# Designing a minibinder against dihydropteroate synthase

The target is dihydropteroate synthase from Acidobacteriota.

Target sequence: MGVLNITPDSFSDGGNFLSRDHAVGHALQMLDDGADMLDIGGESTRPGAKVAQGGVPAEEELRRIMPVLEDIRRERPDALLSVDTYKAEVARTAVNAGAEIVNDVSALRWDAQMAQTAAELKCGVVLMHTRGKPEEWRSLPPSPDIIAEVKNELRQWSDDAIHAGIERQHIVVDPGFGFGKNFEGNYPLLADLHKLHELGFPLLTGTSRKSFIGRTLARNGKDAPPGERLYGTLAAVTASVLQGVHIVRVHDVKAAVDAVRIADEVLAAKNI

Starting binder sequence: MSEEEFKGRPVRLEIYVGRRRFRFQPENAEELEELVRFFAYLFNAPRYVARLDEDGVLHVSLYTDEEFERLLRERRR

A model of the two together, with the target as the first chain:
């Protein structure tokens, strides 16, 4: 899954024709580099994001993503598209325009209409584990057992989605690296990913360019910026795949495809 | 595939959709089933042919209803 972020940092004027062409060009390059699908988002859920205050309005989020989504569908009609949103209105509009998956960092919990909307749309859903909201993450205490917390809550939230009418075969689960887990939670979660197979759903991970990698790679007391996290990202992707993760969400598609191919050969050799 | 078949060895799964091939190692029968069903949804390909080879690889070819009917007609020639 290749990441396409369409945020104010990516578009200085919120729809400049050159910025739109650059986003589409990047998306097509990720597909050419071997991405099996693309994940398109118009709102950041990074630390300090304004999710508690309603975040980016749905109309603005749609203005950012919809022209790009429609252009990708026109250029590559068979491209598999996911929309990264927690808003039911955005999910409905994107799925009606040809998105197949709703990737919701809240596991359908932040918008009261999202679970019903996804059930009506009969779309795929990614249920991501998040502890609290972005504005709360710095005040959250460490989890005494992060892997058990993630597993138990994803079980509950997948059950809730099914009871809301979402088909079991439409569900993918994501442990949500960097989503309220602090530095101490992310590496235990990475080490014990294999325990999530008990959920019985396809597993997706997003470790790409995450801040816990940047902190580990710190030099001269300064965290590595996102652009210096590539090799750490590939190590985390490889570690995920070796534990049987099925889908990896990455920014650097060509490099990640190479890493996954090596990890797949290692897995194949274990069966001899 | 049963849970007993997962005991003693990992299962290799290959899903085929048109020219695309996806390789997995599901850890249990439930995960294997949900992977196949999820990909059947993604590609609107609800019909399948499954084959377990001599090396223990499960090959699952996914088809649309139209493609599957065409495949059946070609086999009757």
């Amino acid at each position: 899954m290749g990441v396409l972020n369409i945020t104010p940092d990516s578009f200085s004027d919120g729809g400049n024709f050159l910025s739109r062409d650059h986003a589409v060009g990047h998306a097509l390059q990720m597909l050419d580099d071997g991405a099996d699908m693309l994940d398109i988002g118009g709102e950041s859920t990074r630390p300090g994001a304004k999710v508690a205050q309603g975040g980016v309005p749905a109309e603005e989020e749609l203005r950012r993503i919809m022209p790009v989504l429609e252009d990708i569908r026109r250029e590559r009609p068979d491209a598999l598209l996911s929309v990264d949103t927690y808003k039911a209105e955005v999910a409905r509009t994107a799925v009606n325009a040809g998105a197949e998956i709703v990737n919701d960092v809240s596991a359908l919990r932040w918008d009261a209409q999202m679970a019903q909307t996804a059930a009506e749309l009969k779309c795929g859903v990614v249920l991501m584990h998040t502890r609290g909201k972005p504005e709360e993450w710095r005040s959250l205490p460490p989890s005494p057992d992060i892997i058990a917390e993630v597993k138990n809550e994803l079980r509950q939230w997948s059950d809730d989605a099914i009871h809301a009418g979402i088909e079991r075969q439409h569900i993918v689960v994501d442990p949500g690296f960097g989503f309220g887990k602090n530095f101490e939670g992310n590496y235990p979660l990475l080490a014990d990913l294999h325990k999530l197979h008990e959920l019985g759903f396809p597993l997706l991970t997003g470790t790409s360019r995450k801040s816990f990698i940047g902190r580990t790679l710190a030099r001269n007391g300064k965290d590595a910026p996102p652009g210096e996290r590539l090799y750490g990202t590939l190590a985390a992707v490889t570690a995920s795949v070796l534990q049987g993760v099925h889908i990896v969400r990455v920014h650097d598609v060509k490099a990640a495809v190479d890493a996954v191919r090596i990890a797949d050969e290692v897995l194949a050799a274990k069966n001899i | 595939m049963s849970e007993e078949e997962f005991k003693g060895r990992p299962v290799r799964l290959e899903i085929y959709v048109g020219r695309r091939r996806f390789r997995f190692q599901p850890e249990n029968a439930e995960e294997l089933e949900e992977l196949v069903r999820f990909f059947a949804y993604l590609f609107n390909a609800p019909r399948y042919v499954a084959r377990l080879d001599e090396d223990g690889v499960l090959h699952v070819s996914l088809y649309t209803d139209e493609e599957f009917e065409r495949l059946l007609r070609e086999r009757r020639r």

All structures and binding outcomes here are model predictions, so experiments might show something different.

## Helix 1 and the second strand

Does Tyr41Ala make this a better or a worse binder? A far better one, by prediction. In the binder's helix 1, tyrosine lies against target Cys123, Gly124 and His170 and hydrogen-bonds to the backbone of Glu100 and Gly124. Alanine instead touches target Gln169 and makes a backbone hydrogen bond to His170. Removing the ring may let the helix settle more comfortably. This design becomes the baseline.

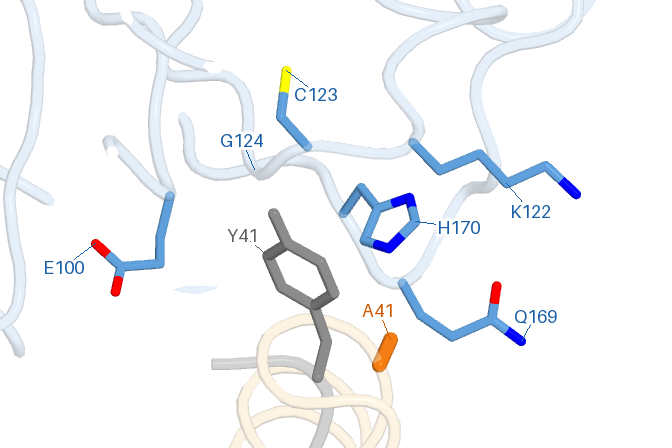
Tyr41Ala, with the old side chain gray, the new one orange, and target residues including Glu100, Gly124, Gln169 and His170 blue. Dashes in these pictures mark polar contacts in a single prediction; the discussion ignores those that don't recur across predictions.

What would you expect from Arg19Lys + Pro26Val? Expect stronger binding, probably. Binder loop residue 19 trades a salt bridge with target Asp78 for a glancing touch, while position 26, in strand 2, has no lasting target contact before or after. These contacts do not explain the gain, and neither mutation can be credited alone. Both join the baseline.

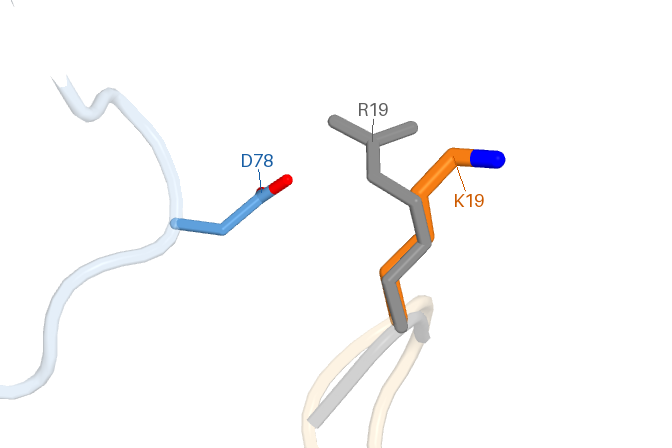
Arg19Lys beside target Asp78.

Does binding rise after Glu34Asp? No, it is predicted to stay flat. Either acid at this helix 1 position rests against target Gly200, so glutamate's extra reach seems unnecessary. The baseline keeps Glu34.

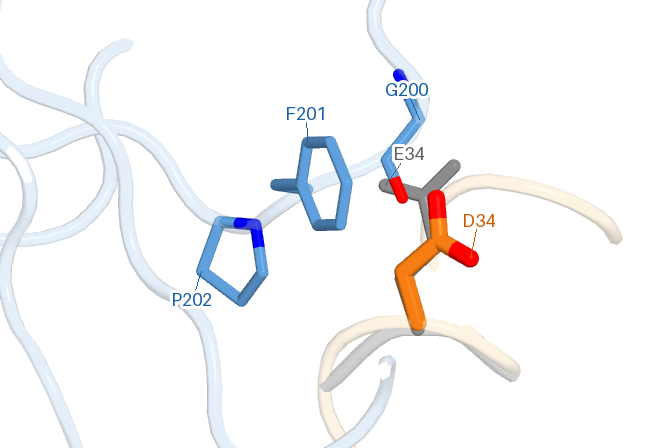
Glu34Asp with target Gly200, Phe201 and Pro202.

Could you judge whether Phe24Asn + Leu35Phe gives a better or a worse binder? A far worse one, the model says. In the baseline, strand residue Phe24 and helix residue Leu35 both meet target His246, and Leu35 also reaches Pro202. The mutated binder cannot be placed reliably on the target. Losing a ring at 24, crowding at 35, or both could be responsible, and the pair is dropped.

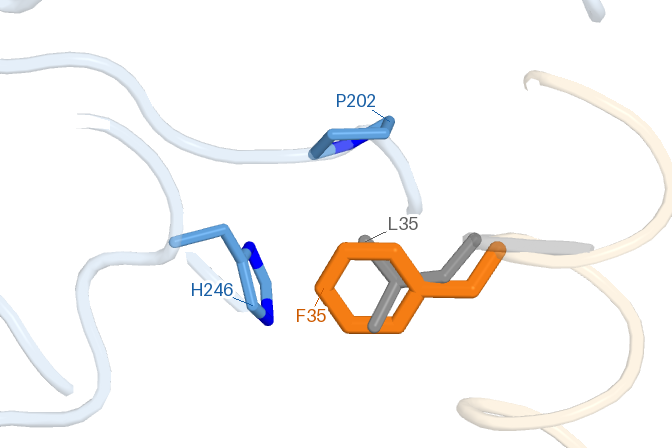
Leu35Phe, overlaid on the earlier design's pose, with target Pro202 and His246.

What should happen with Glu5Arg + Glu34Ser? Expect roughly unchanged binding. Binder loop position 5 makes no persistent contact with either charge. At 34, serine only grazes target Gly200 and Pro202, suggesting that glutamate's firmer contact with Gly200 contributes little. Neither mutation is kept.

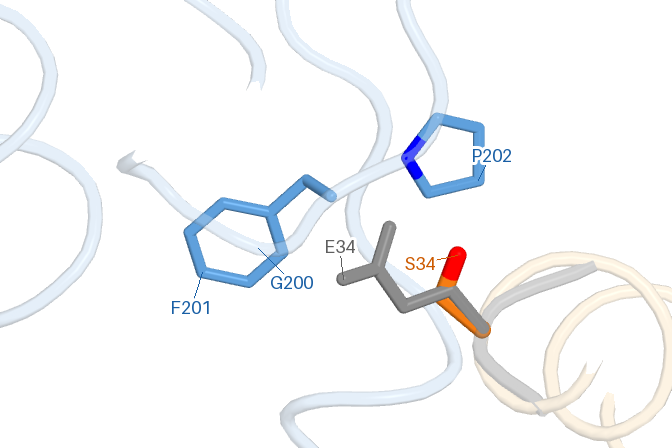
Glu34Ser with target Gly200, Phe201 and Pro202.

## The strands and the target's C-terminal helix

Can you determine whether binding rises after Arg12Trp? It falls in the prediction. Arginine, in the binder's first strand, only brushes target Ala268. Tryptophan spreads over Asp264, Glu265 and Ala268, and binder Gln25 gains contact with Ala268 too. Added contact need not help: a positive side chain may suit this acidic patch better than a bulky neutral ring. Arg12 stays.

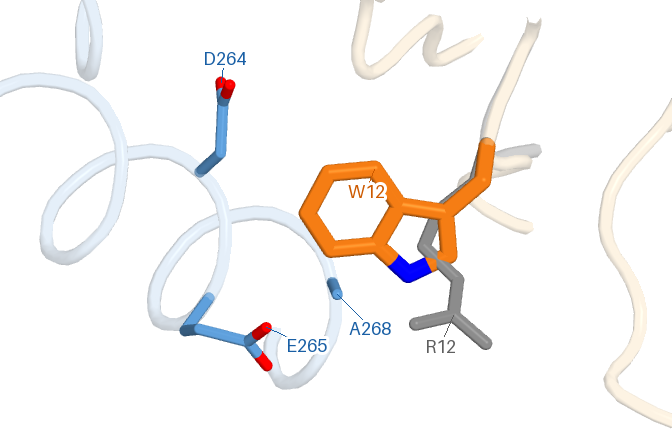
Arg12Trp with target Asp264, Glu265 and Ala268.

Is the binder better or worse with Gln25Val? Better, as modelled. Glutamine in strand 2 lies against target Asp264 and Leu267, and valine keeps both while adding Ala268. Its branched, nonpolar side chain favors strand geometry and plausibly suits the leucine and alanine opposite. Val25 enters the baseline.

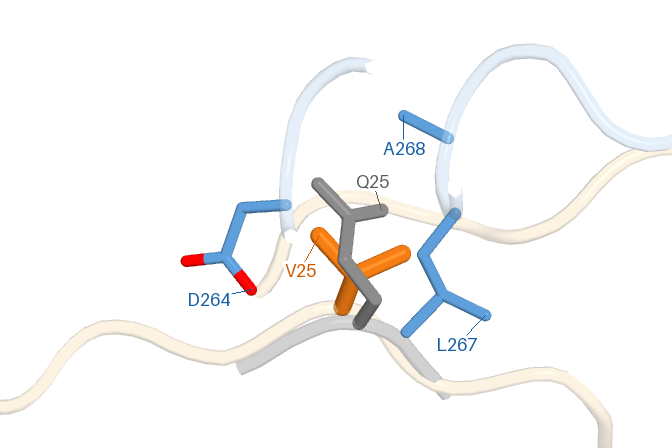
Gln25Val with target Asp264, Leu267 and Ala268.

## The middle of helix 1

What would you expect if Leu35Ile were applied? Expect about the same binding. Isoleucine retains the contact with target His246 but gives up Pro202. A nonpolar side chain of this size apparently serves with either branching pattern. The baseline retains leucine.

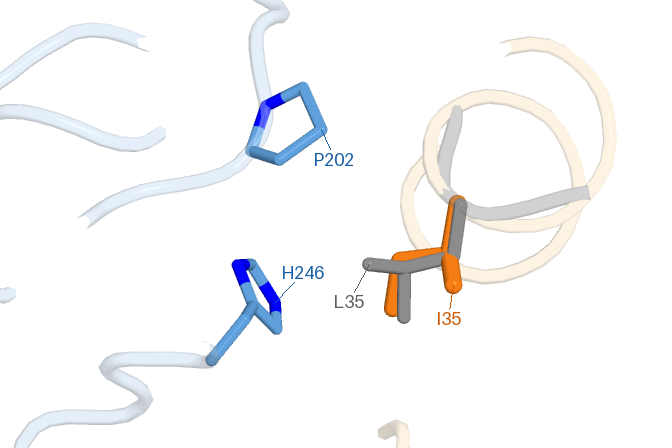
Leu35Ile with target Pro202 and His246.

Does Arg37Lys raise binding? No, computed binding stays level. Lysine settles against target Gln169, which arginine only skims, but this swap between long, positive side chains brings no clear benefit. It is not carried forward.

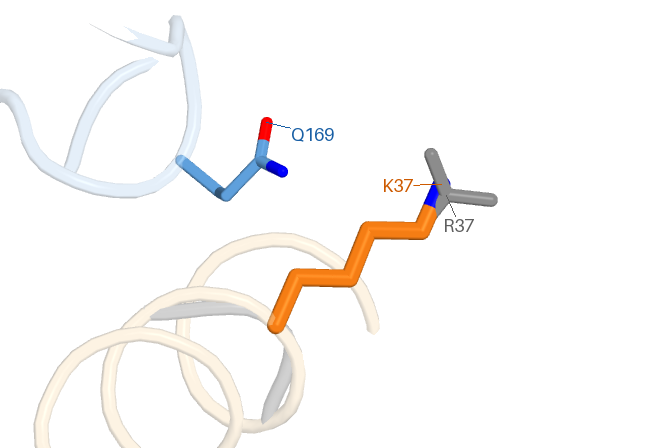
Arg37Lys beside target Gln169.

## The binder's N-terminal loop

Would you call the binder better or worse after Glu5Leu? Neither; it is predicted to stay comparable. Glutamate and leucine both lack a stable target contact here, which probably explains the indifference to charge. Glu5 remains.

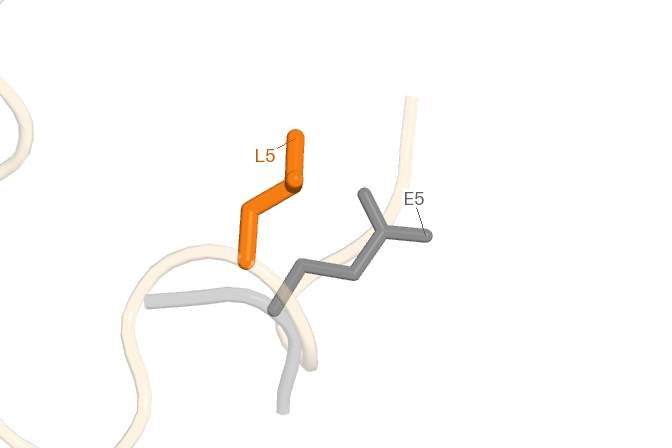
Glu5Leu, with no target residue near enough to draw.

What do you anticipate from Arg9Met? Expect little change in binding. Arginine's hydrogen bond to the backbone of target Ala269 gives way to a faint touch on Ile272, and binder Gly8 loses its backbone hydrogen bond with Ile272. Such bonds at the target's tail may be worth little, perhaps because water competes for them. The baseline stands.

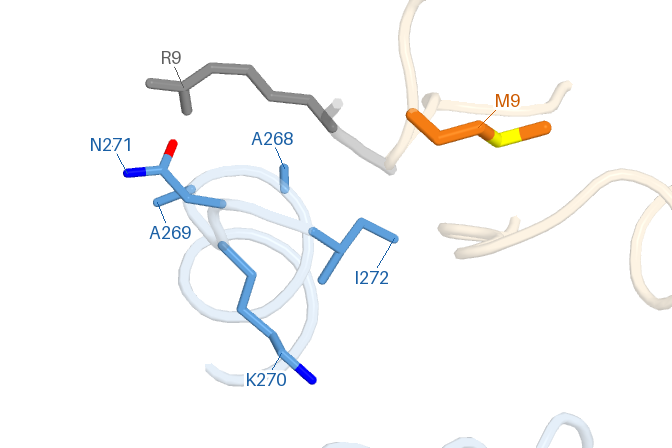
Arg9Met with target residues Ala268 through Ile272.

## Helix 1 and the loops flanking strand 2

Does binding rise after Glu27Val + Phe38Arg? No, it is predicted to fall sharply. In the baseline, loop residue Glu27 forms a salt bridge with target Lys270 and touches Ile272, while helix residue Phe38 nestles against target His170, Val172 and Pro202. The new design has no dependable bound arrangement and is discarded. A lost salt bridge or a charge in a largely nonpolar site could be the cause, but this pair alone cannot tell us which.

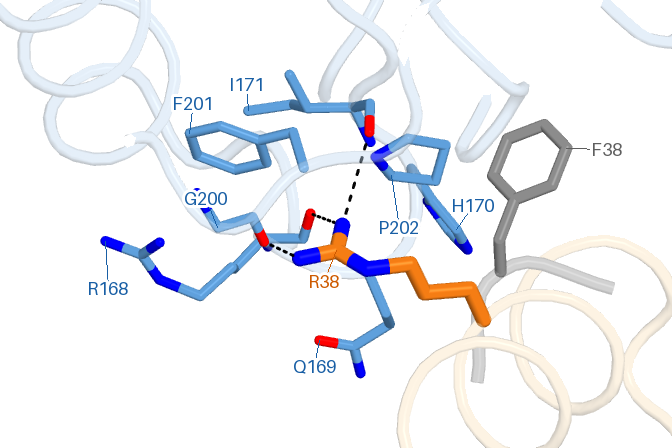
Phe38Arg with target residues including Gln169, His170, Ile171 and Pro202.

Now that the baseline carries Val25, does Glu34Asp make a better or a worse binder? Neither; the prediction is again comparable. Aspartate keeps the contact with target Gly200 and loses Phe201, while binder Glu31 picks up target His197. Position 34 again looks tolerant, and glutamate stays.

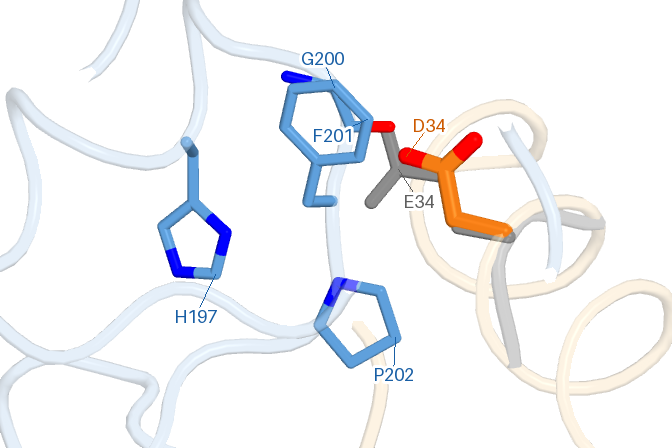
Glu34Asp with target His197, Gly200, Phe201 and Pro202.

What would you expect from Glu27Val alone? Expect essentially unchanged binding. Valine forfeits the salt bridge to target Lys270 and scarcely reaches Ile272, so that bridge appears dispensable. By inference, Phe38Arg is the likelier cause of the earlier pair's large predicted loss. The baseline keeps Glu27.

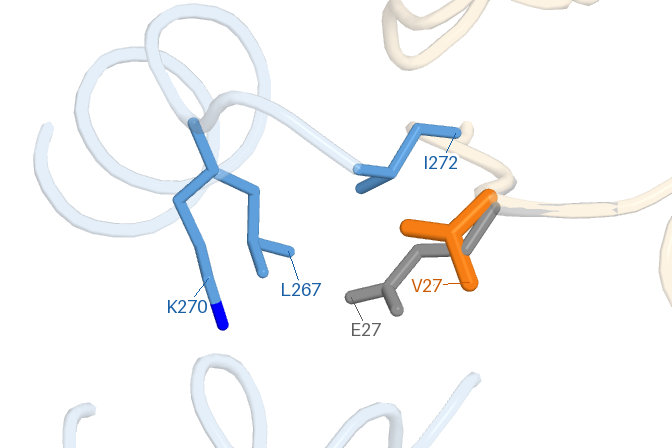
Glu27Val with target Leu267, Lys270 and Ile272.

Can you tell whether binding rises after Phe38Tyr? It falls, according to the model. Both rings sit against target His170, Val172 and Pro202, so the contacts alone do not explain why. Burying tyrosine's hydroxyl may be costly, which would fit the suspected trouble with arginine here. Phe38 is retained.

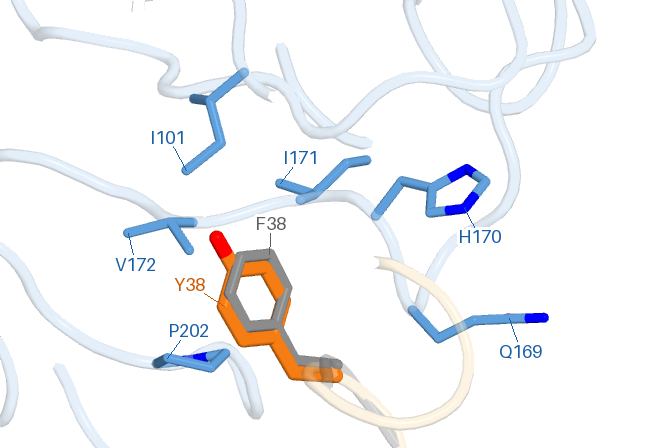
Phe38Tyr with target residues including Ile101, His170, Val172 and Pro202.

Does Leu35Asn leave us with a better or a worse binder? A far worse one, by prediction. Asparagine still touches target His246 and even hydrogen-bonds to it, but loses Pro202. Isoleucine also loses Pro202 without a predicted penalty, so the likelier problem is replacing nonpolar bulk with a polar amide. Leu35 stays.

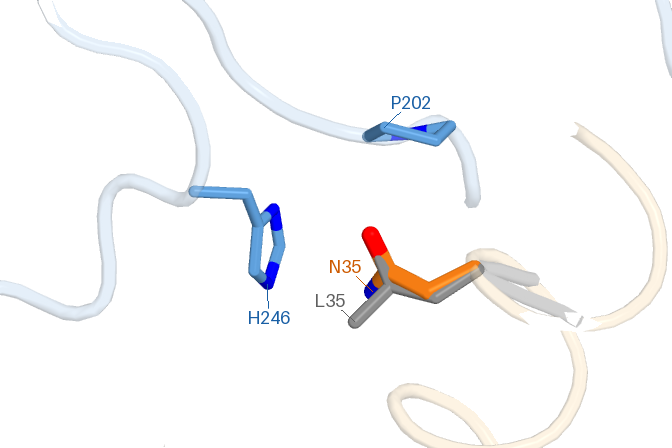
Leu35Asn with target Pro202 and His246.

What would Lys19His do? Expect binding to remain much the same. Lysine in this binder loop lies against target Asp78, whereas histidine hardly reaches it, suggesting that close contact here matters little. Lysine is kept.

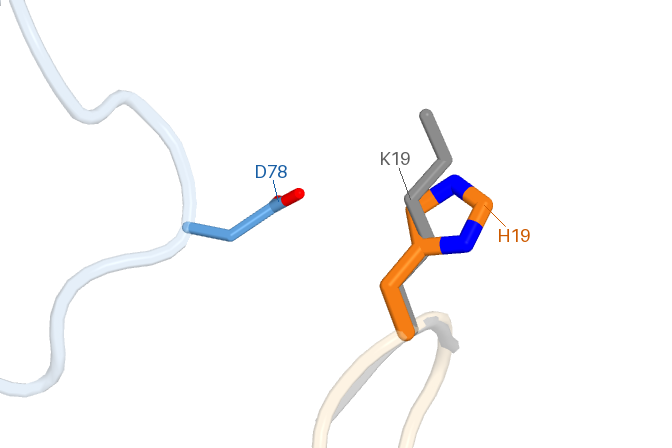
Lys19His beside target Asp78.

## What this target wants from a binder

The best design in the series carries Arg19Lys + Gln25Val + Pro26Val + Tyr41Ala. It is predicted to bind far better than the starting binder, with a confidently modelled interface.

Its sequence: MSEEEFKGRPVRLEIYVGKRRFRFVVENAEELEELVRFFAALFNAPRYVARLDEDGVLHVSLYTDEEFERLLRERRR

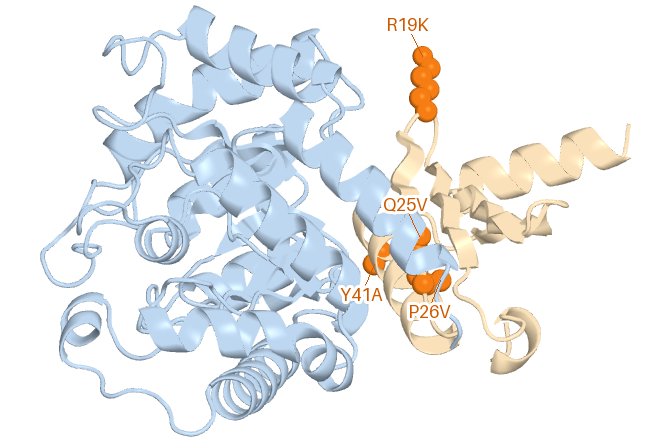
The whole final complex, with the target pale blue, the binder pale orange, and side chains that differ from the start as orange spheres.

The predictions favor a nonpolar face on the binder's helix 1. Position 38 does best with phenylalanine against target His170, Val172 and Pro202, and position 35 with leucine or isoleucine against target His246. At 41, beside target Gln169 and His170, small alanine is strongly preferred to tyrosine.

Along the target's C-terminal helix, the predictions favor valine at binder position 25 and arginine at 12, which forms a salt bridge with target Glu265 in the final model. Binder Phe24 is prudent to keep, as are Lys19 and Val26, though the evidence for them comes from paired mutations. Binder positions 5, 9, 27, 34 and 37 tolerate the replacements tried, and 19 also accepts histidine.

The predictions disfavor polar side chains at binder positions 35 and 38, and bulky rings at 12 and 41. Against this target, matching a side chain's size and polarity to its surroundings appears to matter more than adding contacts or hydrogen bonds.